Engineer: How does a nanobody grip a site where aliphatic side chains, tyrosine rings and polar backbone lie side by side? The target is the outer membrane protein assembly factor BamE, from unclassified Betaproteobacteria.

Target sequence: MKLRTSLIATLLLAACASHSGSGLAPGEARREQVQALMGPPALSWKDADGSVQLAYPLGPAGFDTYMVKLGPDGRLQSIANVLDEQTFARIRAGMTKDEVLRLIGPPDYSRSAYFKARDELAWEWRFREIYGNPARFAVLFDATAGSVRNTMILPEHYPKD

Starting nanobody: QVQLVESGGGLVQAGGSLRLSCAASGITYPIPGMAWYRQDPGKQRALVARINILGRTKYDDSVKGRFTISRDNAKNTVHLQMNSLKPEDTAVYYCNALDLIASEDYWGQGTQVTVSS

Predicted structure:
Amino acid sequence: MKLRTSLIATLLLAACASHSGSGLAPGEARREQVQALMGPPALSWKDADGSVQLAYPLGPAGFDTYMVKLGPDGRLQSIANVLDEQTFARIRAGMTKDEVLRLIGPPDYSRSAYFKARDELAWEWRFREIYGNPARFAVLFDATAGSVRNTMILPEHYPKD
Amino acid sequence: QVQLVESGGGLVQAGGSLRLSCAASGITYPIPGMAWYRQDPGKQRALVARINILGRTKYDDSVKGRFTISRDNAKNTVHLQMNSLKPEDTAVYYCNALDLIASEDYWGQGTQVTVSS
Repeated sequence: MKLRTSLIATLLLAACASHSGSGLAPGEARREQVQALMGPPALSWKDADGSVQLAYPLGPAGFDTYMVKLGPDGRLQSIANVLDEQTFARIRAGMTKDEVLRLIGPPDYSRSAYFKARDELAWEWRFREIYGNPARFAVLFDATAGSVRNTMILPEHYPKD
Repeated sequence: QVQLVESGGGLVQAGGSLRLSCAASGITYPIPGMAWYRQDPGKQRALVARINILGRTKYDDSVKGRFTISRDNAKNTVHLQMNSLKPEDTAVYYCNALDLIASEDYWGQGTQVTVSS
């Protein structure tokens, strides 16, 4: 039996409980197919060239944030987990909150903290480090300027003050 | 190139449990959608459960509360924990993977589940 059917039909049937093959030519998947499968993104960006980036965090307790990239022609180019040390290393002092969100998506806001003595806002993400163990990544902002001061990797369970 | 290999099927008495597993090889990124289908003799394949890359699930009404689908995105594996099995659960079960990046729909060769009364 040939089970190759339209991806559009498969994605529409995600709301109806049946599932069949994609039916799309290679590289034809678009934003609507992504959103039918994965729901609305938590954040989105549109660039001047017409390309689009969508953020899909697994939630505050999750270990992954998937970034979806669509080209200027609207076709899906990639889906990748961005919560890894290579991506974290791209966060530099002076970056804005929006630039950090663009790189690694929204933090676990329930664990955000403000440190009055340093005028510092900390955002935090959970991730799995290279050996697969849970860990946390923190970005520390100047709370007034809204710019990155520093980053750190922390154990999964650590005390907060 | 991409292969889906199912395992964990077999013969079990009613009320028993089985755990089906499926591993995808030949793909290095997490597959956006994975599912289990079943096929009864002379019928078309029917969805049993599906799970997306975010872990959101959908179940056929006949298996809700008894079956649990889960996945490991890093390994591209999907599992179906089948509890409180009934004779009507007897079928060939197929793993399915929806690869939106390649715009492809992959199928395993199937694994037989037989539930005796």

Analyst: It must fit the nonpolar surfaces without stranding polar groups away from water. All structures and binding effects here are computed rather than measured, and may be mistaken. Numbering is sequential along each chain, with no antibody scheme.

Engineer: What happens to binding if we go with R50F/L100Y?

Analyst: It is predicted to get much weaker. The binder's Arg50 has no steady partner, but its CDR3 Leu100 rests against target Ala29, Val34, Leu37 and Leu76. The variant has no reliable pose. Tyrosine may be too bulky there, though either replacement could be responsible.

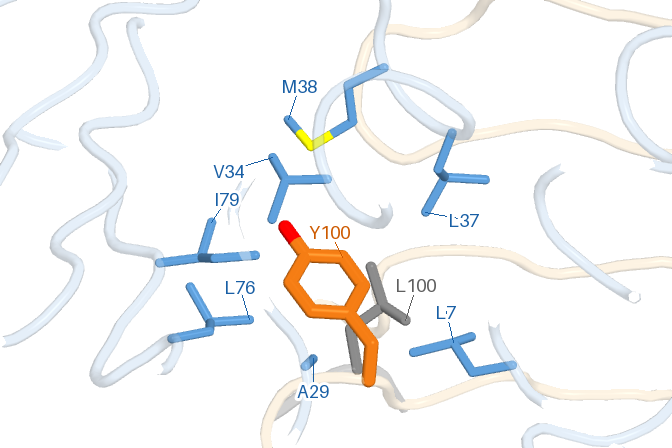
L100Y overlaid on the earlier pose near target Val34, Leu37 and Leu76, with the old side chain gray, the new orange and target residues blue. Only one of the repeated predictions is pictured each time, with dashes for its possible hydrogen bonds; only those that persist from model to model count as bonds in the text.

Engineer: True or false: with L100F alone, the nanobody binds less well than the starting design.

Analyst: True, by a wide predicted margin. Again no dependable pose emerges. Phenylalanine keeps the position hydrophobic, so the trouble is probably the ring's size or flat shape.

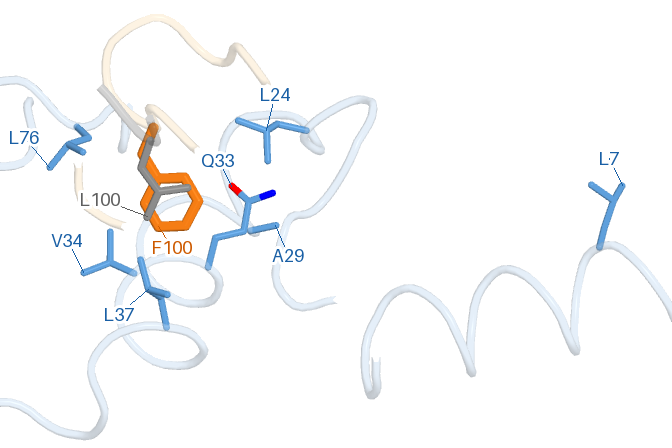
L100F beside target Ala29, Val34, Leu37 and Leu76.

Engineer: Consider L54F. Does it raise, lower or preserve binding?

Analyst: It sharply lowers modelled binding. Leu54 in CDR2 nestles against target Met38 and Tyr56, whereas the variant cannot be placed with confidence. A rigid ring may not fit where leucine does.

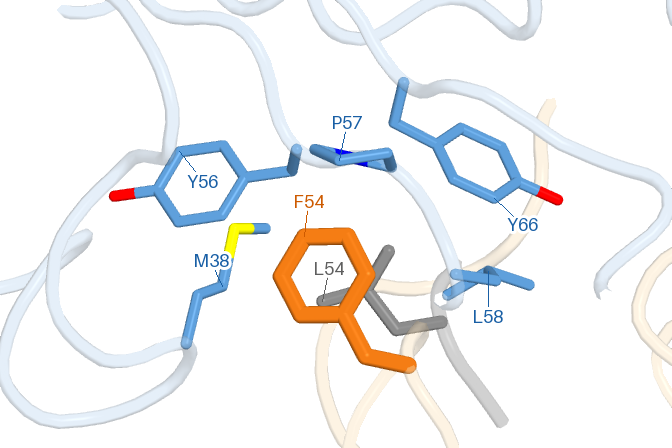
L54F beside target Met38, Tyr56 and Leu58.

Engineer: Give me a call on R50P/L54F: keep, cut or indifferent?

Analyst: Cut; expected binding is far worse. Leucine's fit against target Met38 and Tyr56 again gives way to an uncertain pose. Proline could also distort the binder's backbone, but L54F is already damaging alone.

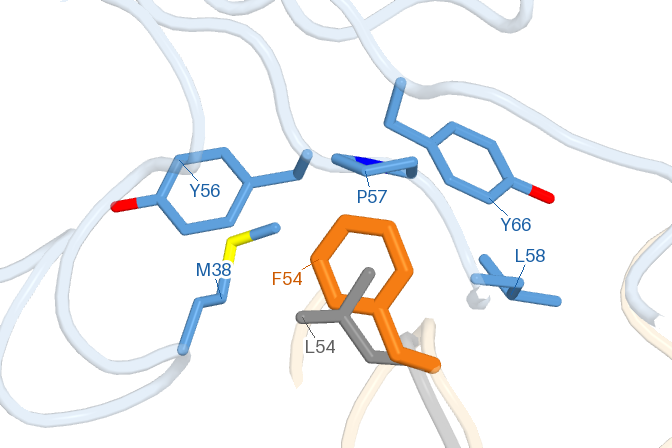
L54F overlaid on the earlier pose near target Met38 and Tyr56.

Engineer: I need something at least as good as the start. Does I53L clear that bar?

Analyst: Yes, it is predicted to surpass it greatly, and becomes the current lead. Both isomers touch target Met38 and Tyr66 from CDR2. The binder's framework Asn73, hydrogen-bonded to Tyr66 at the start, now also packs against it, while Leu100 loses target Leu37. Moving the branch one carbon outward plausibly lets the loop settle better.

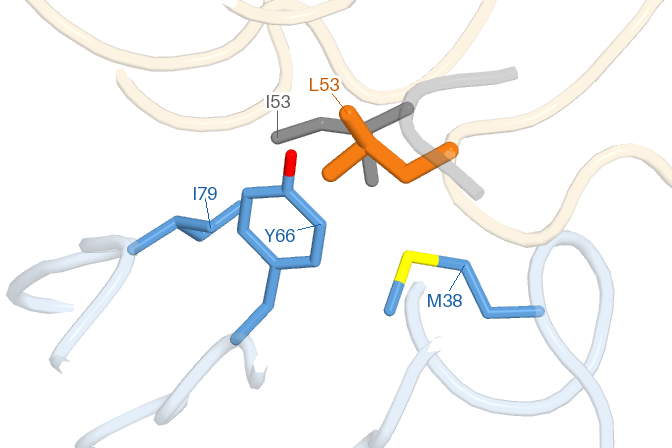
I53L beside target Met38, Tyr66 and Ile79.

Engineer: What happens to binding in the P32I variant?

Analyst: It likely drops steeply. Pro32 in CDR1 lies against target Ile79, and with isoleucine no trustworthy pose appears. In this lead, proline's rigidity may help shape the loop.

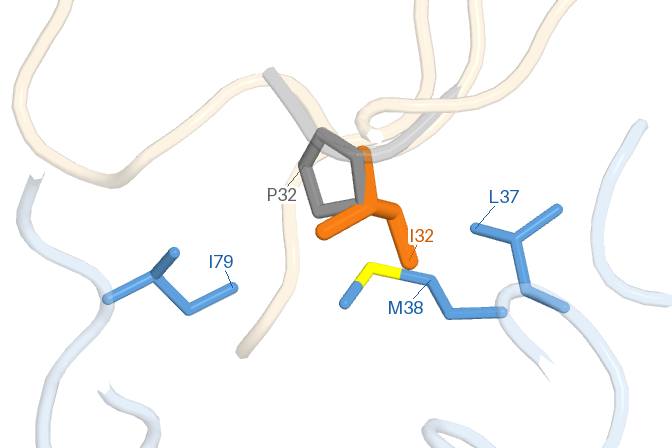
P32I overlaid on the earlier pose near target Leu37, Met38 and Ile79.

Engineer: And if we go with R50N?

Analyst: Predicted binding gets weaker. Neither side chain at this CDR2 position steadily touches the target. The pose shifts, but direct contacts don't explain the loss.

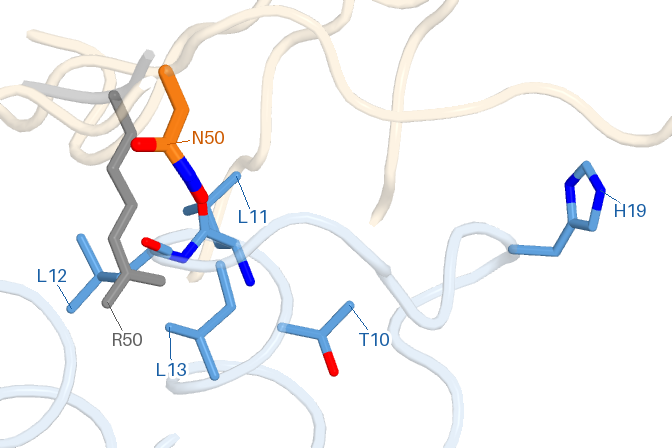
R50N with target Leu11, Leu12, Leu13 and His19.

Engineer: True or false: N52D/E104S binds less well than the current lead.

Analyst: True, far less well in the prediction. The binder's Asn52 touches target Leu37 and hydrogen-bonds to its backbone, while Glu104 only grazes target Pro26. The variant's placement is unresolved. Aspartate lacks asparagine's donor group, which could matter, though the trial doesn't separate the replacements.

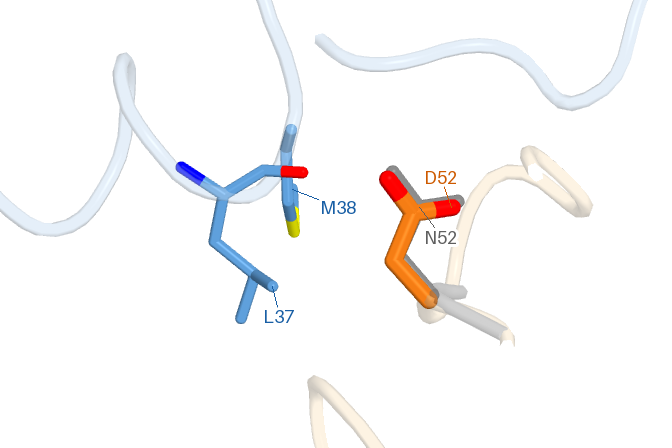
N52D overlaid on the earlier pose near target Leu37 and Met38.

Engineer: Does P30L/P32I/N52V raise, lower or preserve binding?

Analyst: It lowers computed binding greatly. Leu30 keeps proline's contact with target Tyr66 but trades Ile79 for Ala80. Ile32 reaches beyond target Ile79 to Val34, Leu37 and Met38, and Leu100 regains Leu37. Val52 still touches that leucine but cannot hydrogen-bond to it. Perhaps the added packing cannot repay the lost bond and loop rigidity.

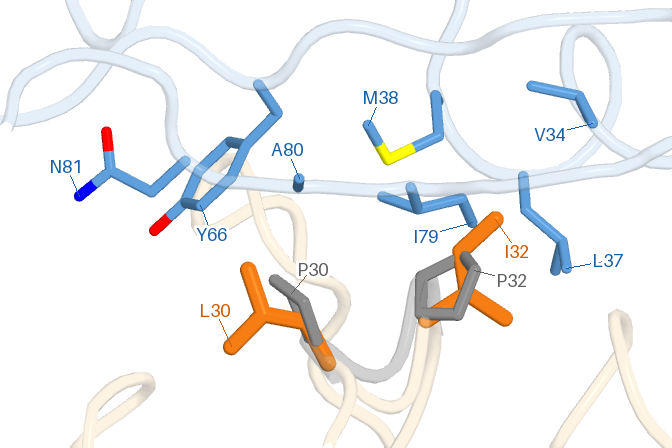
P30L and P32I beside target Met38, Tyr66, Ile79 and Ala80.

Engineer: Your call on L53I/I101A/S103G?

Analyst: Cut; predicted binding worsens severely. In CDR3, Ile101 covers target Leu76, Ser78 and Ile79, while alanine merely brushes Leu76. Ser103 hydrogen-bonds to the target backbone at Ala25, Gly27, Glu28 and Ala29, and glycine loses those bonds. Position 53 keeps its partners but reverts to the less favored isomer. The pose shifts and Asn73 loses its packing on target Tyr66, so all three replacements may contribute.

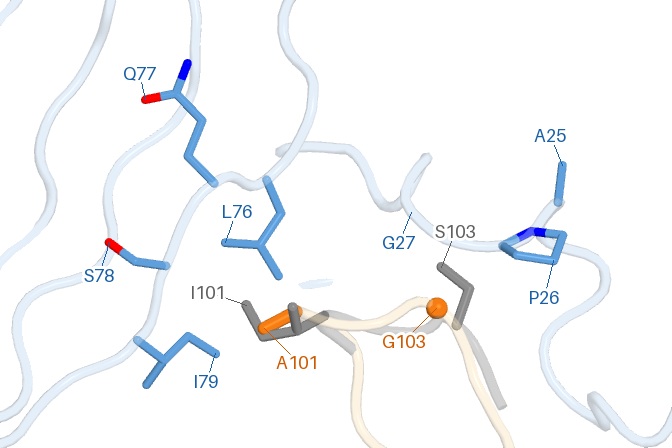
S103G and I101A beside target Ala25, Gly27, Leu76 and Ser78.

Engineer: Does P30A/P32W at least match the current lead?

Analyst: No, it is expected to fall far short. Both prolines touch target Ile79, and Pro30 also meets Tyr66. The variant finds no convincing pose, perhaps because CDR1 loosens or tryptophan crowds the site.

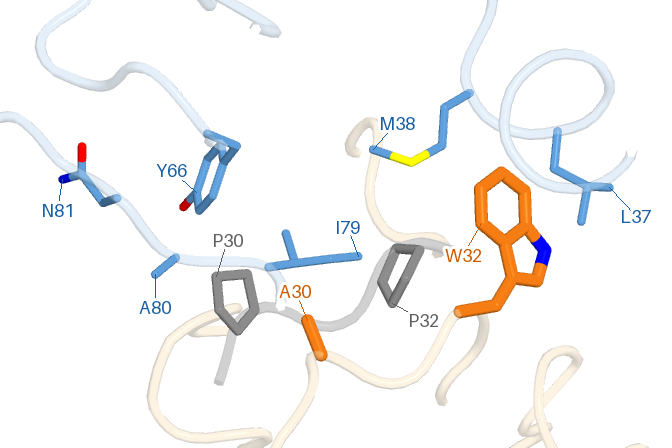
P30A and P32W beside target Met38, Tyr66 and Ile79.

Engineer: What happens to binding with P32Q/I101N?

Analyst: It likely goes far down. Two nonpolar binder residues that meet target Ile79 become amides, and the pose turns uncertain. Burying amides without hydrogen-bond partners would be costly.

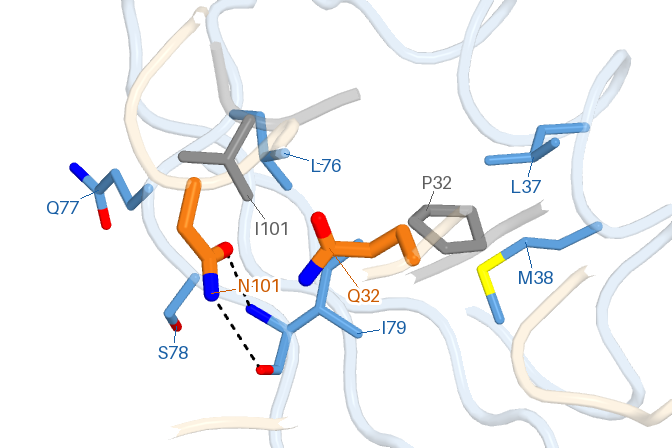
P32Q and I101N beside target Leu37, Leu76 and Ile79.

Engineer: What if we go with R56N/E104K?

Analyst: Predicted binding improves, and both join the current lead. Arg56 skims target Met38 and Gly39, and asparagine skims only Met38. Lys104 loses glutamate's faint touch on target Pro26, while Leu100 gains target Gln33. Redistributed charge at the rim might help, but these contacts explain little.

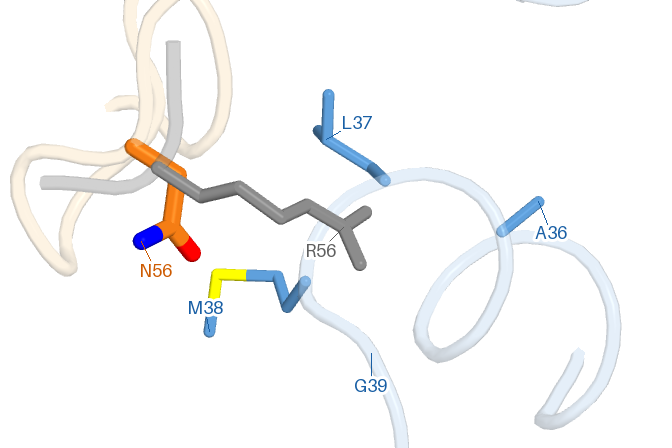
R56N beside target Met38 and Gly39.

Engineer: True or false: L53F/K58R binds less well than this lead.

Analyst: True, and the modelled loss is large. Leu53 fits against target Met38 and Tyr66, while the binder's Lys58 has no lasting contact. With no credible pose for the variant, crowding by the ring is only a suspicion.

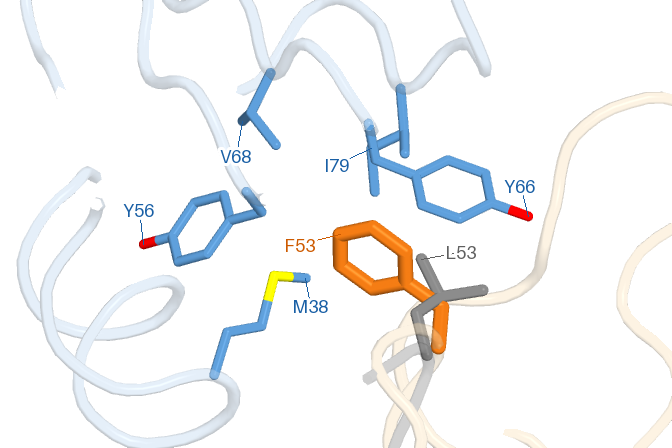
L53F beside target Met38, Tyr56 and Tyr66.

Engineer: Consider P32I/A102R/D105N. Is binding raised, lowered or preserved?

Analyst: Raised, by prediction, so all three carry forward. Ile32 keeps target Ile79 and adds Val34, Leu37 and Met38. Arg102 loses alanine's light touch on target Pro26 and Gly27, and Asn105 gives up aspartate's hydrogen bond to target Ser20 and contact with Ser22. The pose shifts: Leu54 gains target Leu58, and Leu98 gains target Leu37 as Asn52 stops packing there. Since P32I alone hurts an earlier lead, it probably needs the surrounding changes.

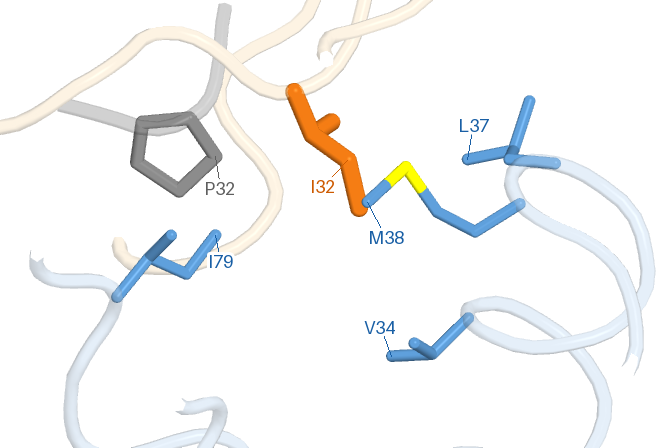
P32I beside target Val34, Leu37, Met38 and Ile79.

Engineer: Does I101Y clear the bar this lead sets?

Analyst: No, its predicted binding falls far below it. Ile101 spans target Leu76, Gln77 and Ser78, while tyrosine keeps only Ser78 in a shifted pose. This strand seems to suit a compact aliphatic partner.

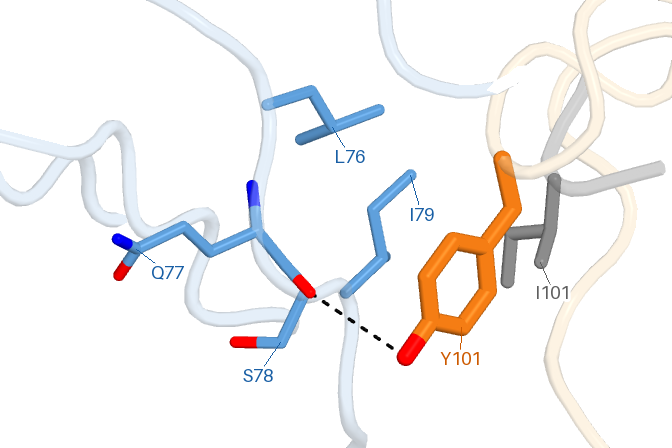
I101Y beside target Leu76, Gln77 and Ser78.

Engineer: What happens in the N96Y/L100S variant?

Analyst: Binding likely falls heavily. The binder's Asn96 has no steady contact, Leu100 leans on target Leu37, and the variant has no reliable placement. Serine removes hydrophobic surface and tyrosine might disturb the base of CDR3; either could be the cause.

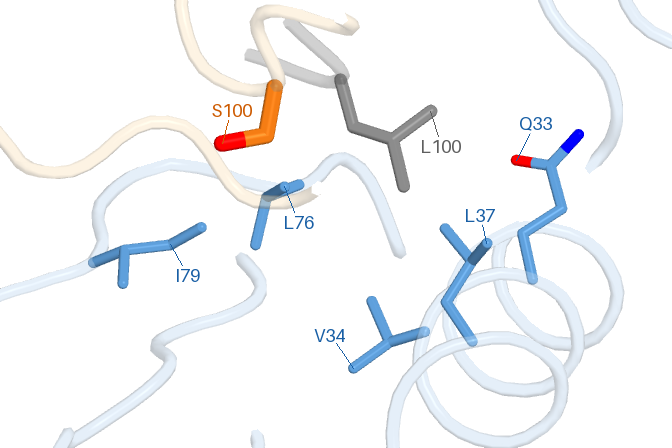
L100S overlaid on the earlier pose near target Gln33, Val34 and Leu37.

Engineer: Which design is best overall?

Analyst: The one carrying P32I/I53L/R56N/A102R/E104K/D105N. It is predicted to bind far better than the start, with a confidently modelled interface.

Final sequence: QVQLVESGGGLVQAGGSLRLSCAASGITYPIIGMAWYRQDPGKQRALVARINLLGNTKYDDSVKGRFTISRDNAKNTVHLQMNSLKPEDTAVYYCNALDLIRSKNYWGQGTQVTVSS

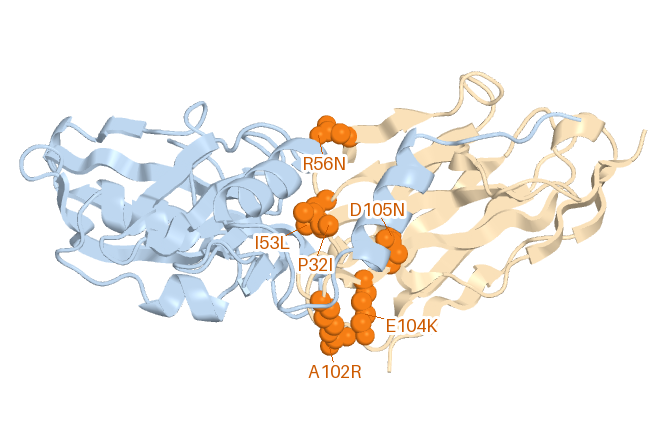
The final complex, with the target pale blue, the binder pale orange and side chains that differ from the start as orange spheres.

Engineer: So what does this target want from a binder?

Analyst: The predictions favor medium-sized aliphatic side chains. The binder's Ile32, Leu98 and Leu100 gather around Leu37 on the target helix, although Ile32 is favored only in company with other replacements. Leu53 and Leu54 share target Met38 and meet Tyr66 and Tyr56 respectively, with leucine clearly preferred to isoleucine at 53. Pro30 covers target Tyr66 and Ile79, and Ile101 lies along target Leu76 to Ser78. Two binder amides supply hydrogen bonds: Asn52 to the backbone of target Leu37, and Asn73 to target Tyr66.

The predictions disfavor the aromatic replacements at binder positions 54, 100 and 101, and asparagine in place of Arg50. Less certainly, since the evidence comes from combined replacements, they argue against a ring at 32 or 53, small or polar residues at 100 and 101, and giving up Pro30 or the hydrogen bond from Asn52.